# Antibody Fv variants against a rubrerythrin diiron-binding domain-containing protein

A lone proline, set within a helix among glutamates, lysines and aliphatic side chains, marks the site examined here. The target is a rubrerythrin diiron-binding domain-containing protein from Planctomycetota, and the sequence shown may be one domain of it.

Target: MEKQIKDLGERIKELEKVIEVLIVIIPKEEATYKFYQDLAKFTKHEGARRMFIKVANQELSHKDMLEMELKRLQQEIEKLKSTGK

Starting Fv: VH: DVQLQESGPSLVKPSQTLSLTCSVTGDSRPFFIYSWIRKFPGNRLEYMGYVTVFGSIHYNPSLKSRISITRDTSKNQYYLDLNSVTTEDTATYYCANGITKYWGQGTLVTVSA VL: DIVLTQSPATLSVTPGNSVSLSCRASQSVNYLLHWYQQKSHESPRLLIKFADSRESGIPSRFSGSGSGTDFTLSINSVETEDFGMYFCQQLYSTPWTFGGGTKLEIK

Co-folded model of the target and the binder:
Amino acid sequence: MEKQIKDLGERIKELEKVIEVLIVIIPKEEATYKFYQDLAKFTKHEGARRMFIKVANQELSHKDMLEMELKRLQQEIEKLKSTGK
Amino acid sequence: DVQLQESGPSLVKPSQTLSLTCSVTGDSRPFFIYSWIRKFPGNRLEYMGYVTVFGSIHYNPSLKSRISITRDTSKNQYYLDLNSVTTEDTATYYCANGITKYWGQGTLVTVSA
Amino acid sequence: DIVLTQSPATLSVTPGNSVSLSCRASQSVNYLLHWYQQKSHESPRLLIKFADSRESGIPSRFSGSGSGTDFTLSINSVETEDFGMYFCQQLYSTPWTFGGGTKLEIK
């Protein structure tokens, strides 16, 4: 029991550090997404405009994936804190 | 667990540089975010900026020409420099880490002639 | 910057009653919102992480809800130690701004 409590605590700390990394990354993905959106609005050449929209959508997809992973990790932490785990 | 302690002068004259130190003890991993936050008279909180254990920095744009956040990994210390202060910089200054989970006790800095 | 508007600015309550505190964001912050308590002469204390996840050691009478732009901190059966300031903070976009706070005081 004492050893299992220590192992759970260390696993929770590991997950919390990953969450810290995600919290730093998500705003960077949002800024990059907005940058490409603005470029698409500014660009009159149709081919370049479509390319900027495509890259913006890829950045948005990356941000969405990171937000989903953050939620998953938070749920895993809550599960580990319960006694049934 | 992690403990944070702010230190530095409690009184600074206008136009000078406010310099504070955050000393960190306990478990500190390379992925921790180290933040500076201040609380003005009237209970308004302002996020000033962060540094990561990787050396990445973010400053609040409202402060970017005046603020510097640095670290000394050998001492496990984090520093705030705020240049050209005015009386409007009078506030309680906090350092924090763990996504603002662990806070120092805060230090009141008064900017007065 | 994302602006967080907390209401009411002051909330007077008799111990034993329940209250809800509002935080509204100027744009969606998804679920990336924290709640803090700050009593006089103390540092802020993290209560709720990521909109609805109660921090370890926080009494179960505290709960959070909401997503996007509208968030609520609920305190069931307020106790005398609960009086003080309450702040929300968004972690969606830098700078990670705070709300203006709600003062919870005895009626």
């Amino acid at each position: 029991m004492e050893k299992q409590i220590k192992d759970l605590g260390e696993r929770i700390k590991e997950l919390e550090k990953v969450i810290e990394v995600l919290i730093v990354i998500i705003p960077k993905e949002e800024a990059t997404y907005k940058f490409y959106q603005d470029l698409a609005k500014f660009t009159k050449h149709e081919g370049a405009r479509r390319m900027f929209i495509k890259v913006a959508n890829q950045e948005l997809s990356h941000k969405d994936m990171l937000e989903m992973e953050l939620k998953r990790l938070q749920q895993e932490i809550e599960k580990l804190k319960s006694t049934g785990k | 667990d992690v403990q944070l302690q702010e230190s530095g002068p409690s009184l600074v004259k206008p136009s000078q540089t406010l310099s504070l130190t955050c000393s960190v003890t306990g478990d500190s991993r390379p992925f921790f975010i180290y933040s500076w936050i201040r609380k003005f008279p009237g209970n308004r909180l302002e996020y000033m900026g962060y540094v990561t254990v990787f050396g990445s920095i973010h400053y609040n744009p409202s402060l970017k020409s005046r603020i510097s956040i640095t670290r000394d990994t050998s001492k496990n210390q984090y520093y705030l420099d705020l240049n050209s202060v005015t009386t409007e910089d009078t506030a309680t200054y906090y350092c924090a880490n763990g996504i603002t989970k662990y806070w120092g006790q805060g230090t009141l800095v008064t900017v007065s002639a | 910057d994302i602006v967080l508007t907390q209401s009411p600015a002051t909330l007077s309550v008799t111990p034993g009653n329940s209250v809800s505190l509002s935080c509204r964001a100027s744009q969606s912050v998804n679920y990336l919102l924290h709640w803090y308590q700050q009593k006089s002469h103390e540092s802020p204390r993290l209560l709720i992480k990521f909109a609805d996840s109660r921090e370890s050691g926080i009494p179960s009478r505290f709960s959070g809800s909401g997503s996007g732009t509208d968030f609520t901190l609920s305190i069931n059966s307020v106790e005398t130690e609960d009086f003080g300031m309450y702040f929300c903070q968004q972690l969606y976009s830098t700078p990670w701004t705070f709300g203006g706070g709600t003062k919870l005081e005895i009626k």

All structures and binding changes come from computation, not experiment. Binder residues carry HC (heavy chain) or LC (light chain), and unprefixed residues belong to the target. Numbering is sequential along each chain.

(1) HC F31L/G98T is predicted to be deleterious. The mutations shrink a hydrophobic side chain in CDR-H1 and add a branched one in CDR-H3. Neither this variant nor the starting Fv is placed reliably on the target, so contacts offer no explanation. The starting Fv remains the baseline.

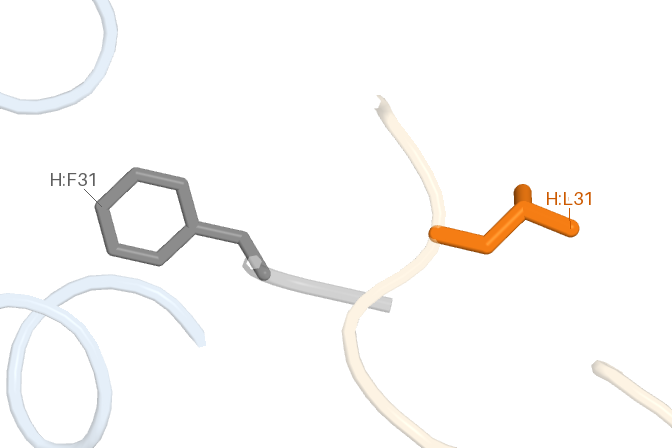
HC F31L, with the old binder overlaid on the new pose and no target residue near enough to draw; close-ups show old side chains gray, new ones orange and target residues blue. Only one of the repeated predictions is pictured each time, with dashes for its possible hydrogen bonds; the discussion ignores those that don't recur across predictions.

(2) LC Y92K/T94E comes out ahead in the prediction and becomes the baseline. The Fv now adopts a defined pose. In CDR-L3, LC Lys92 forms a salt bridge with Glu67 while lying against the like-charged Lys63, and LC Glu94 touches Pro27 and pairs with Lys28. Complementary charges plausibly help position the loop, although neither mutation is tested alone.

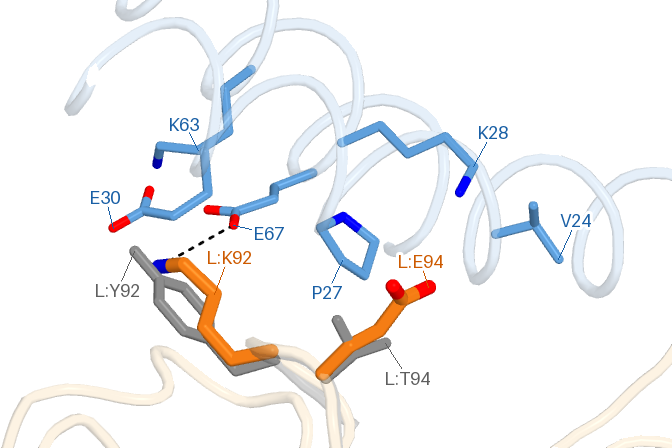
LC Y92K/T94E with Pro27, Lys28, Lys63 and Glu67.

(3) HC P30R is predicted to be beneficial and is retained. The CDR-H1 proline only grazes Lys17, whereas arginine lies along Lys13 and forms a salt bridge with Glu16. Neighboring HC Arg29 gains a backbone hydrogen bond to Lys17. Both the new charge pair and release from proline's backbone constraint may contribute.

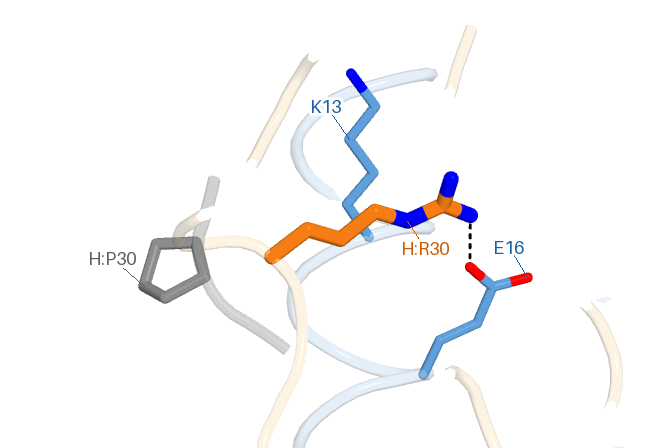
HC P30R with Lys13 and Glu16, the old binder overlaid on the new pose.

(4) LC Y31F/S53T/E94N comes out ahead in the prediction, and all three mutations carry forward. In CDR-L1, LC Phe31 keeps the ring contacts with Glu67, Leu70 and Lys71 but gives up tyrosine's hydrogen bonding to the target backbone. In CDR-L2, LC Thr53 trades a hydrogen bond to Gln74 for packing against Glu78. LC Asn94 touches Pro27, as the glutamate does in the baseline. The tyrosine hydroxyl appears dispensable, but the source of the gain is unresolved.

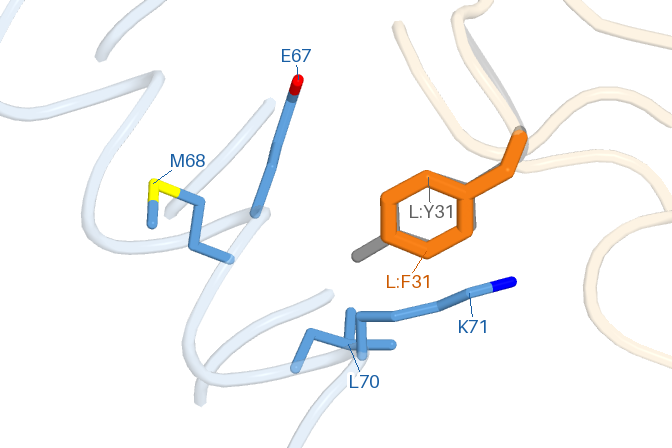
LC Y31F with Glu67, Met68, Leu70 and Lys71.

(5) LC L32I is predicted to be neutral and is not adopted. The CDR-L1 leucine contacts Glu67, and its isomer also reaches Ile26 and Leu70. Meanwhile, LC Gln27 loses a hydrogen bond to Lys34, which may offset the added packing.

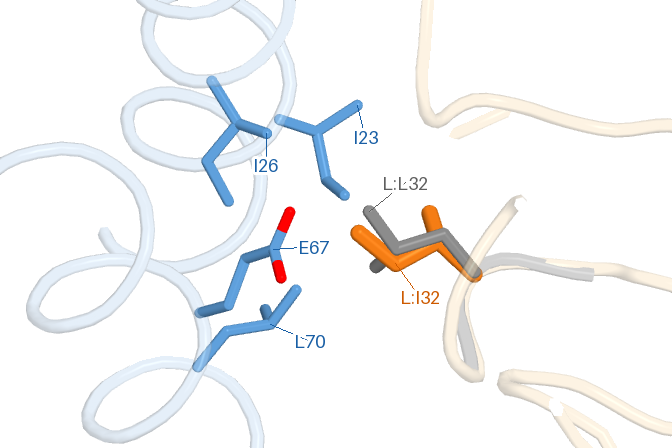
LC L32I with Ile23, Ile26, Glu67 and Leu70.

(6) HC G98E with LC L32Q falls far behind in the prediction and is dropped. In the baseline, HC Gly98 lies at the edge of Glu20 and LC Leu32 rests against Glu67; the variant has no dependable pose. A carboxylate near Glu20 could cause repulsion or crowding, though the polar glutamine may also matter.

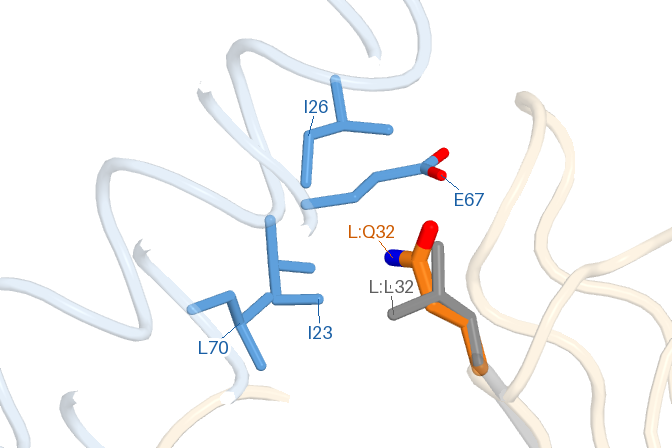
LC L32Q overlaid on the baseline pose, with Ile23, Ile26, Glu67 and Leu70.

(7) The framework mutation LC K49L is predicted to be beneficial and joins the baseline. Lysine pairs with Glu78 but also sits near the positive Lys81. Leucine forgoes that salt bridge and packs against Gln74. New salt bridges link LC Glu55 to Lys81 and HC Lys101 to Glu16, although HC Asp27 approaches the like-charged Glu10. Removing a positive charge may let Lys81 settle beside its acidic partner, suggesting that a salt bridge's value depends on the surrounding charges.

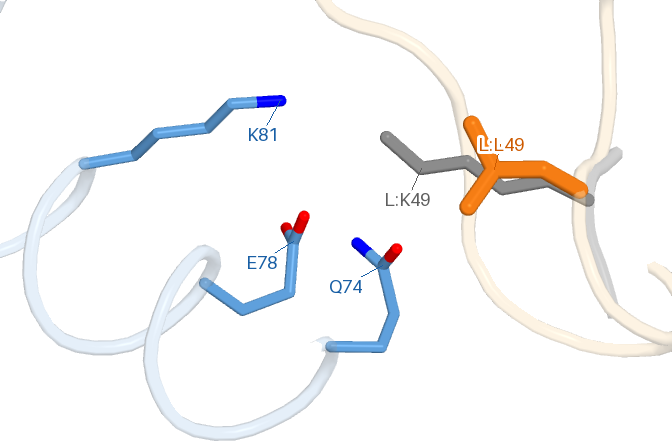
LC K49L with Gln74, Glu78 and Lys81.

(8) HC I33N/T52Y with LC N94R is predicted to be strongly deleterious, so the baseline stands. HC Ile33 in CDR-H1 normally covers Glu20 and Val24 and makes a backbone hydrogen bond to Glu20. HC Thr52 in CDR-H2 skims Val24, and LC Asn94 meets Pro27. The variant cannot be placed with confidence. Lost hydrophobic contact, added bulk and added charge are all possible causes.

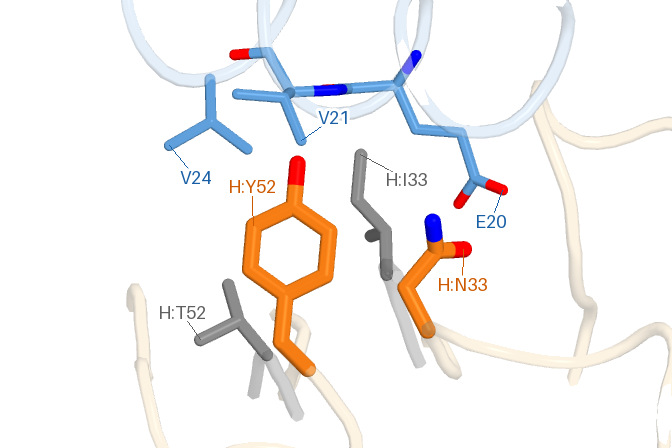
HC I33N/T52Y overlaid on the baseline pose, with Glu20, Val21 and Val24.

(9) HC F31R with LC Q27E/F31K comes out far behind in the prediction and is discarded. No reliable pose remains. In the baseline, HC Phe31 only brushes Lys17 and Glu20, as LC Gln27 does Lys34, but LC Phe31 lies against Glu67, Leu70 and Lys71. Exchanging that ring for a positive charge beside Lys71 is a plausible cost, inseparable here from the other mutations.

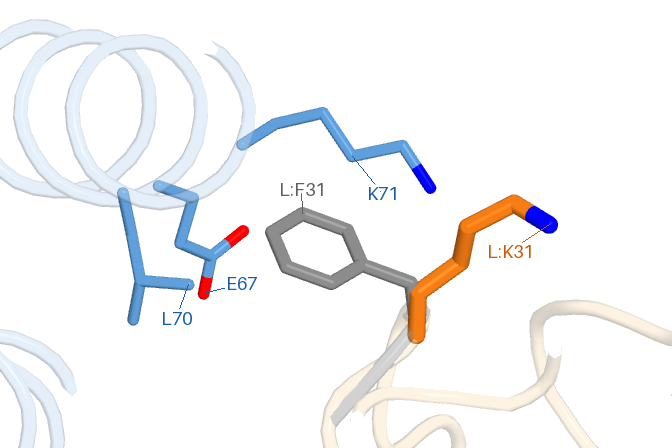
LC F31K overlaid on the baseline pose, with Glu67, Leu70 and Lys71.

(10) For HC I33N with LC F50L, the predicted effect is strongly deleterious, and neither is kept. The baseline's LC Phe50, in CDR-L2, spans Ile19, Ile23, Leu70 and Gln74, while HC Ile33 covers Glu20 and Val24. Shrinking one and making the other polar probably erodes hydrophobic packing, and the pose becomes uncertain. As in variant 8, HC I33N is not isolated.

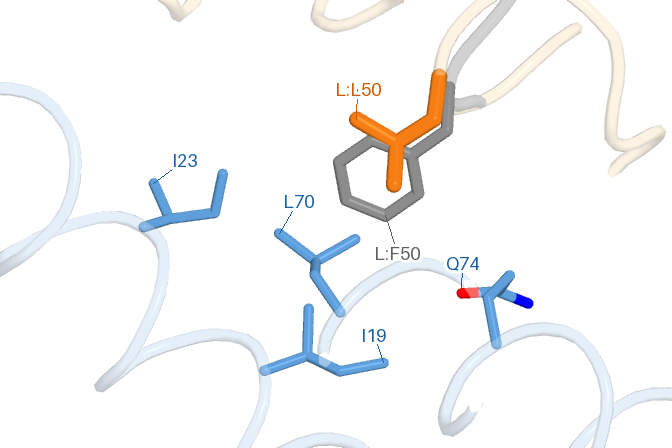
LC F50L overlaid on the baseline pose, with Ile19, Ile23, Leu70 and Gln74.

(11) LC F50Y comes out behind in the prediction, so phenylalanine stays. Tyrosine still contacts Ile19, Leu70 and Gln74 but loses Ile23, and the salt bridge from LC Glu55 to Lys81 disappears. New packing by HC Phe31 against Glu20 and LC Lys92 against Glu67 does not compensate, nor does separation of HC Asp27 from Glu10. The hydroxyl seems poorly suited to this largely nonpolar patch.

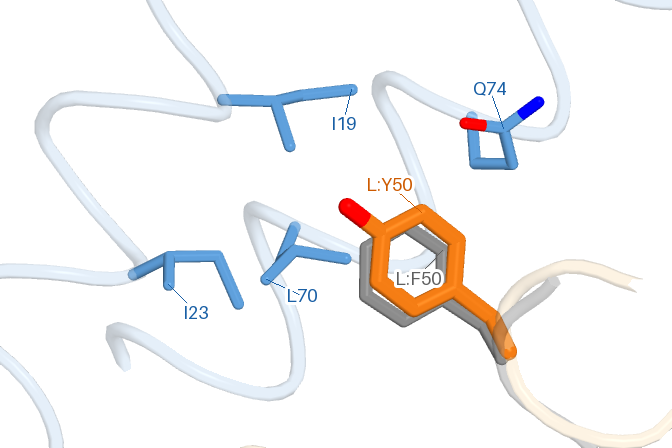
LC F50Y with Ile19, Ile23, Leu70 and Gln74.

(12) HC I99H with LC L49S/S56E is predicted to be strongly deleterious and is set aside. In the baseline, HC Ile99 in CDR-H3 contacts Ile19, Glu20 and Ile23, LC Leu49 meets Gln74, and LC Ser56 hydrogen-bonds to Lys81. Although glutamate could in principle pair with Lys81, no credible pose emerges. Making two aliphatic contact residues polar may be responsible.

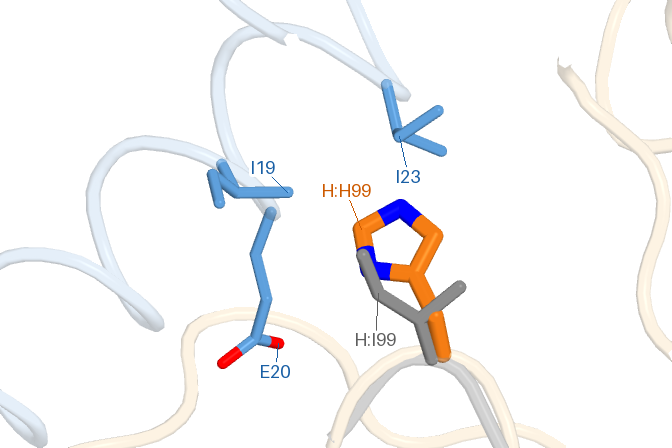
HC I99H overlaid on the baseline pose, with Ile19, Glu20 and Ile23.

(13) HC D27Y/F31N lands far behind in the prediction, leaving the baseline unchanged. These CDR-H1 mutations remove the aspartate that pairs with Lys13 and the ring that grazes Lys17 and Glu20. The Fv loses its defined placement, so any relief of repulsion between HC Asp27 and Glu10 appears insufficient.

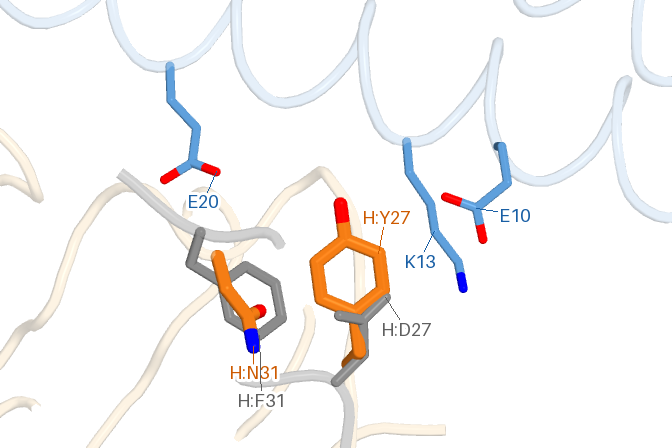
HC D27Y/F31N overlaid on the baseline pose, with Glu10, Lys13 and Glu20.

(14) HC R29T with LC K92Y is predicted to be strongly deleterious and is not carried forward. A pose persists, and HC Thr29 preserves the backbone hydrogen bond to Lys17. The restored LC Tyr92 hydrogen-bonds to Glu30 and Lys63 but lacks lysine's salt bridge with Glu67. HC Lys101 also loses its pairing with Glu16. The lost charge pairs may outweigh the new hydrogen bonds and some added packing, although an effect of removing HC Arg29 cannot be excluded.

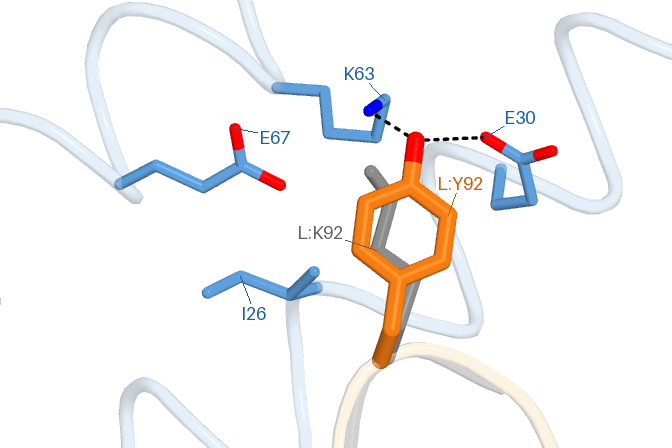
LC K92Y with Ile26, Glu30, Lys63 and Glu67.

(15) HC Y50W comes out far behind in the prediction and is rejected. The CDR-H2 tyrosine rests against Val24, whereas the tryptophan variant has no trustworthy pose. Aromatic character alone seems insufficient, perhaps because the larger indole does not fit.

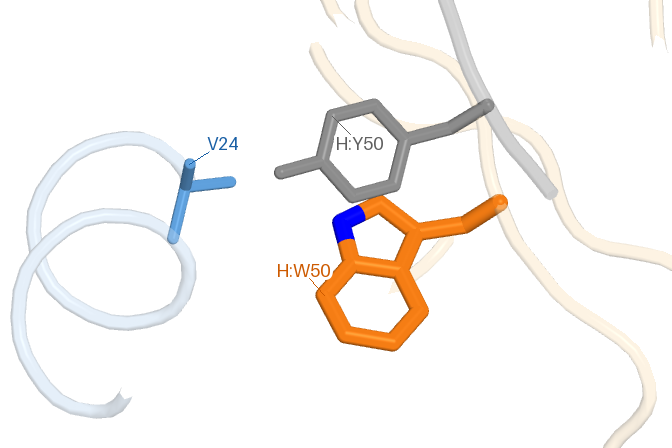
HC Y50W with Val24.

(16) HC Y50K is predicted to be strongly deleterious, and tyrosine is retained. A flexible, charged side chain replaces the ring beside Val24, and the placement again becomes uncertain. Together with variant 15, this suggests that the position favors an uncharged side chain of tyrosine's size and shape.

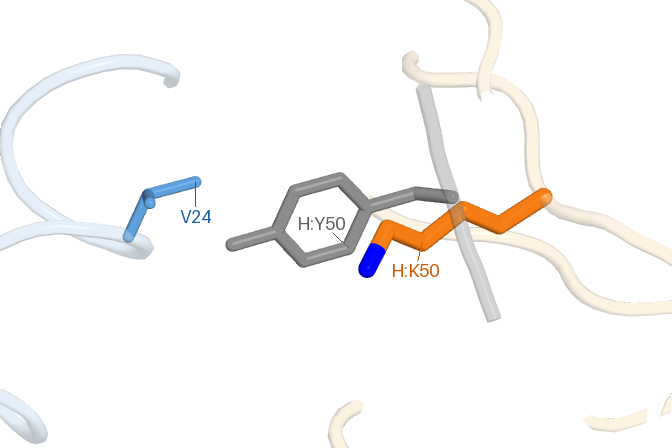
HC Y50K with Val24.

(17) HC F31S comes out behind in the prediction and is not adopted. Phenylalanine lightly touches Lys17 and Glu20, and serine keeps only the marginal Glu20 contact. Elsewhere, HC Ile99 loses Ile19, and HC Asp27 moves away from Glu10. The direct contacts explain little; the ring may instead support the arrangement of the nearby loops.

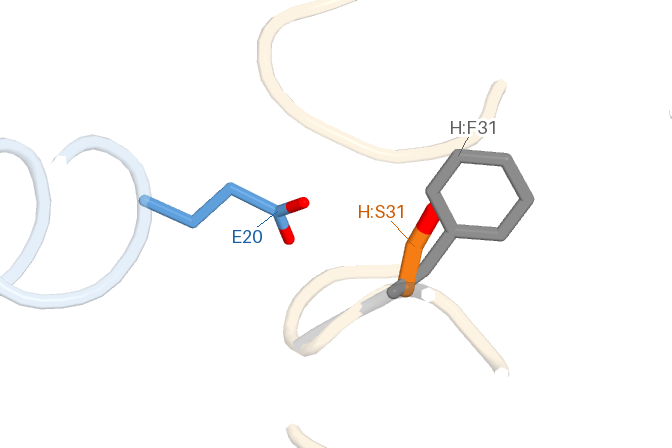
HC F31S with Glu20.

The best design overall is variant 7, which carries HC P30R and LC Y31F/K49L/S53T/Y92K/T94N. It comes out far ahead of the starting Fv in the prediction, and its interface is modelled with moderate confidence.

Final Fv: VH: DVQLQESGPSLVKPSQTLSLTCSVTGDSRRFFIYSWIRKFPGNRLEYMGYVTVFGSIHYNPSLKSRISITRDTSKNQYYLDLNSVTTEDTATYYCANGITKYWGQGTLVTVSA VL: DIVLTQSPATLSVTPGNSVSLSCRASQSVNFLLHWYQQKSHESPRLLILFADTRESGIPSRFSGSGSGTDFTLSINSVETEDFGMYFCQQLKSNPWTFGGGTKLEIK

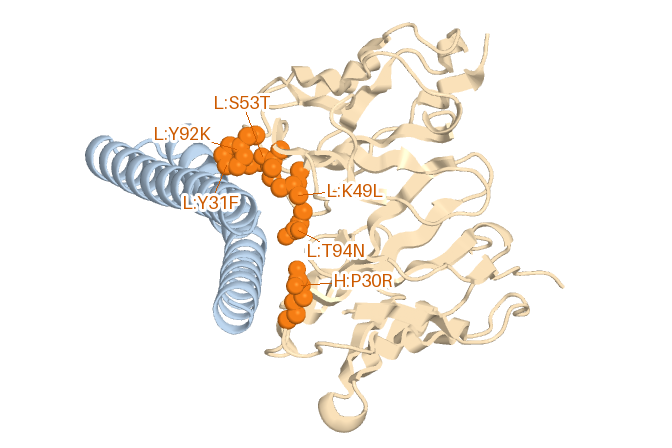
The final complex, with the target pale blue, the binder pale orange and side chains that differ from the start as orange spheres.

Against this target, the predictions favor a closely fitted hydrophobic center. LC Phe50, HC Ile99 and LC Trp96 cover the patch formed by Ile19, Ile23 and Leu70, with the LC Phe31 ring alongside. HC Phe32, HC Ile33 and HC Tyr50 surround Val24, and the CDR-H1 backbone hydrogen-bonds to Glu20.

Around that center, they favor complementary charges: basic HC Arg30 and HC Lys101 for Glu16, LC Lys92 for Glu67, and acidic HC Asp27, LC Asp52 and LC Glu55 for Lys13, Lys71 and Lys81, respectively. They disfavor lysine at LC 49 near Lys81, an added hydroxyl at LC 50, tryptophan or lysine at HC 50, and loss of the HC Phe31 ring. Polar or charged replacements for the other hydrophobic contact residues also look unfavorable, though that evidence comes from combined mutations.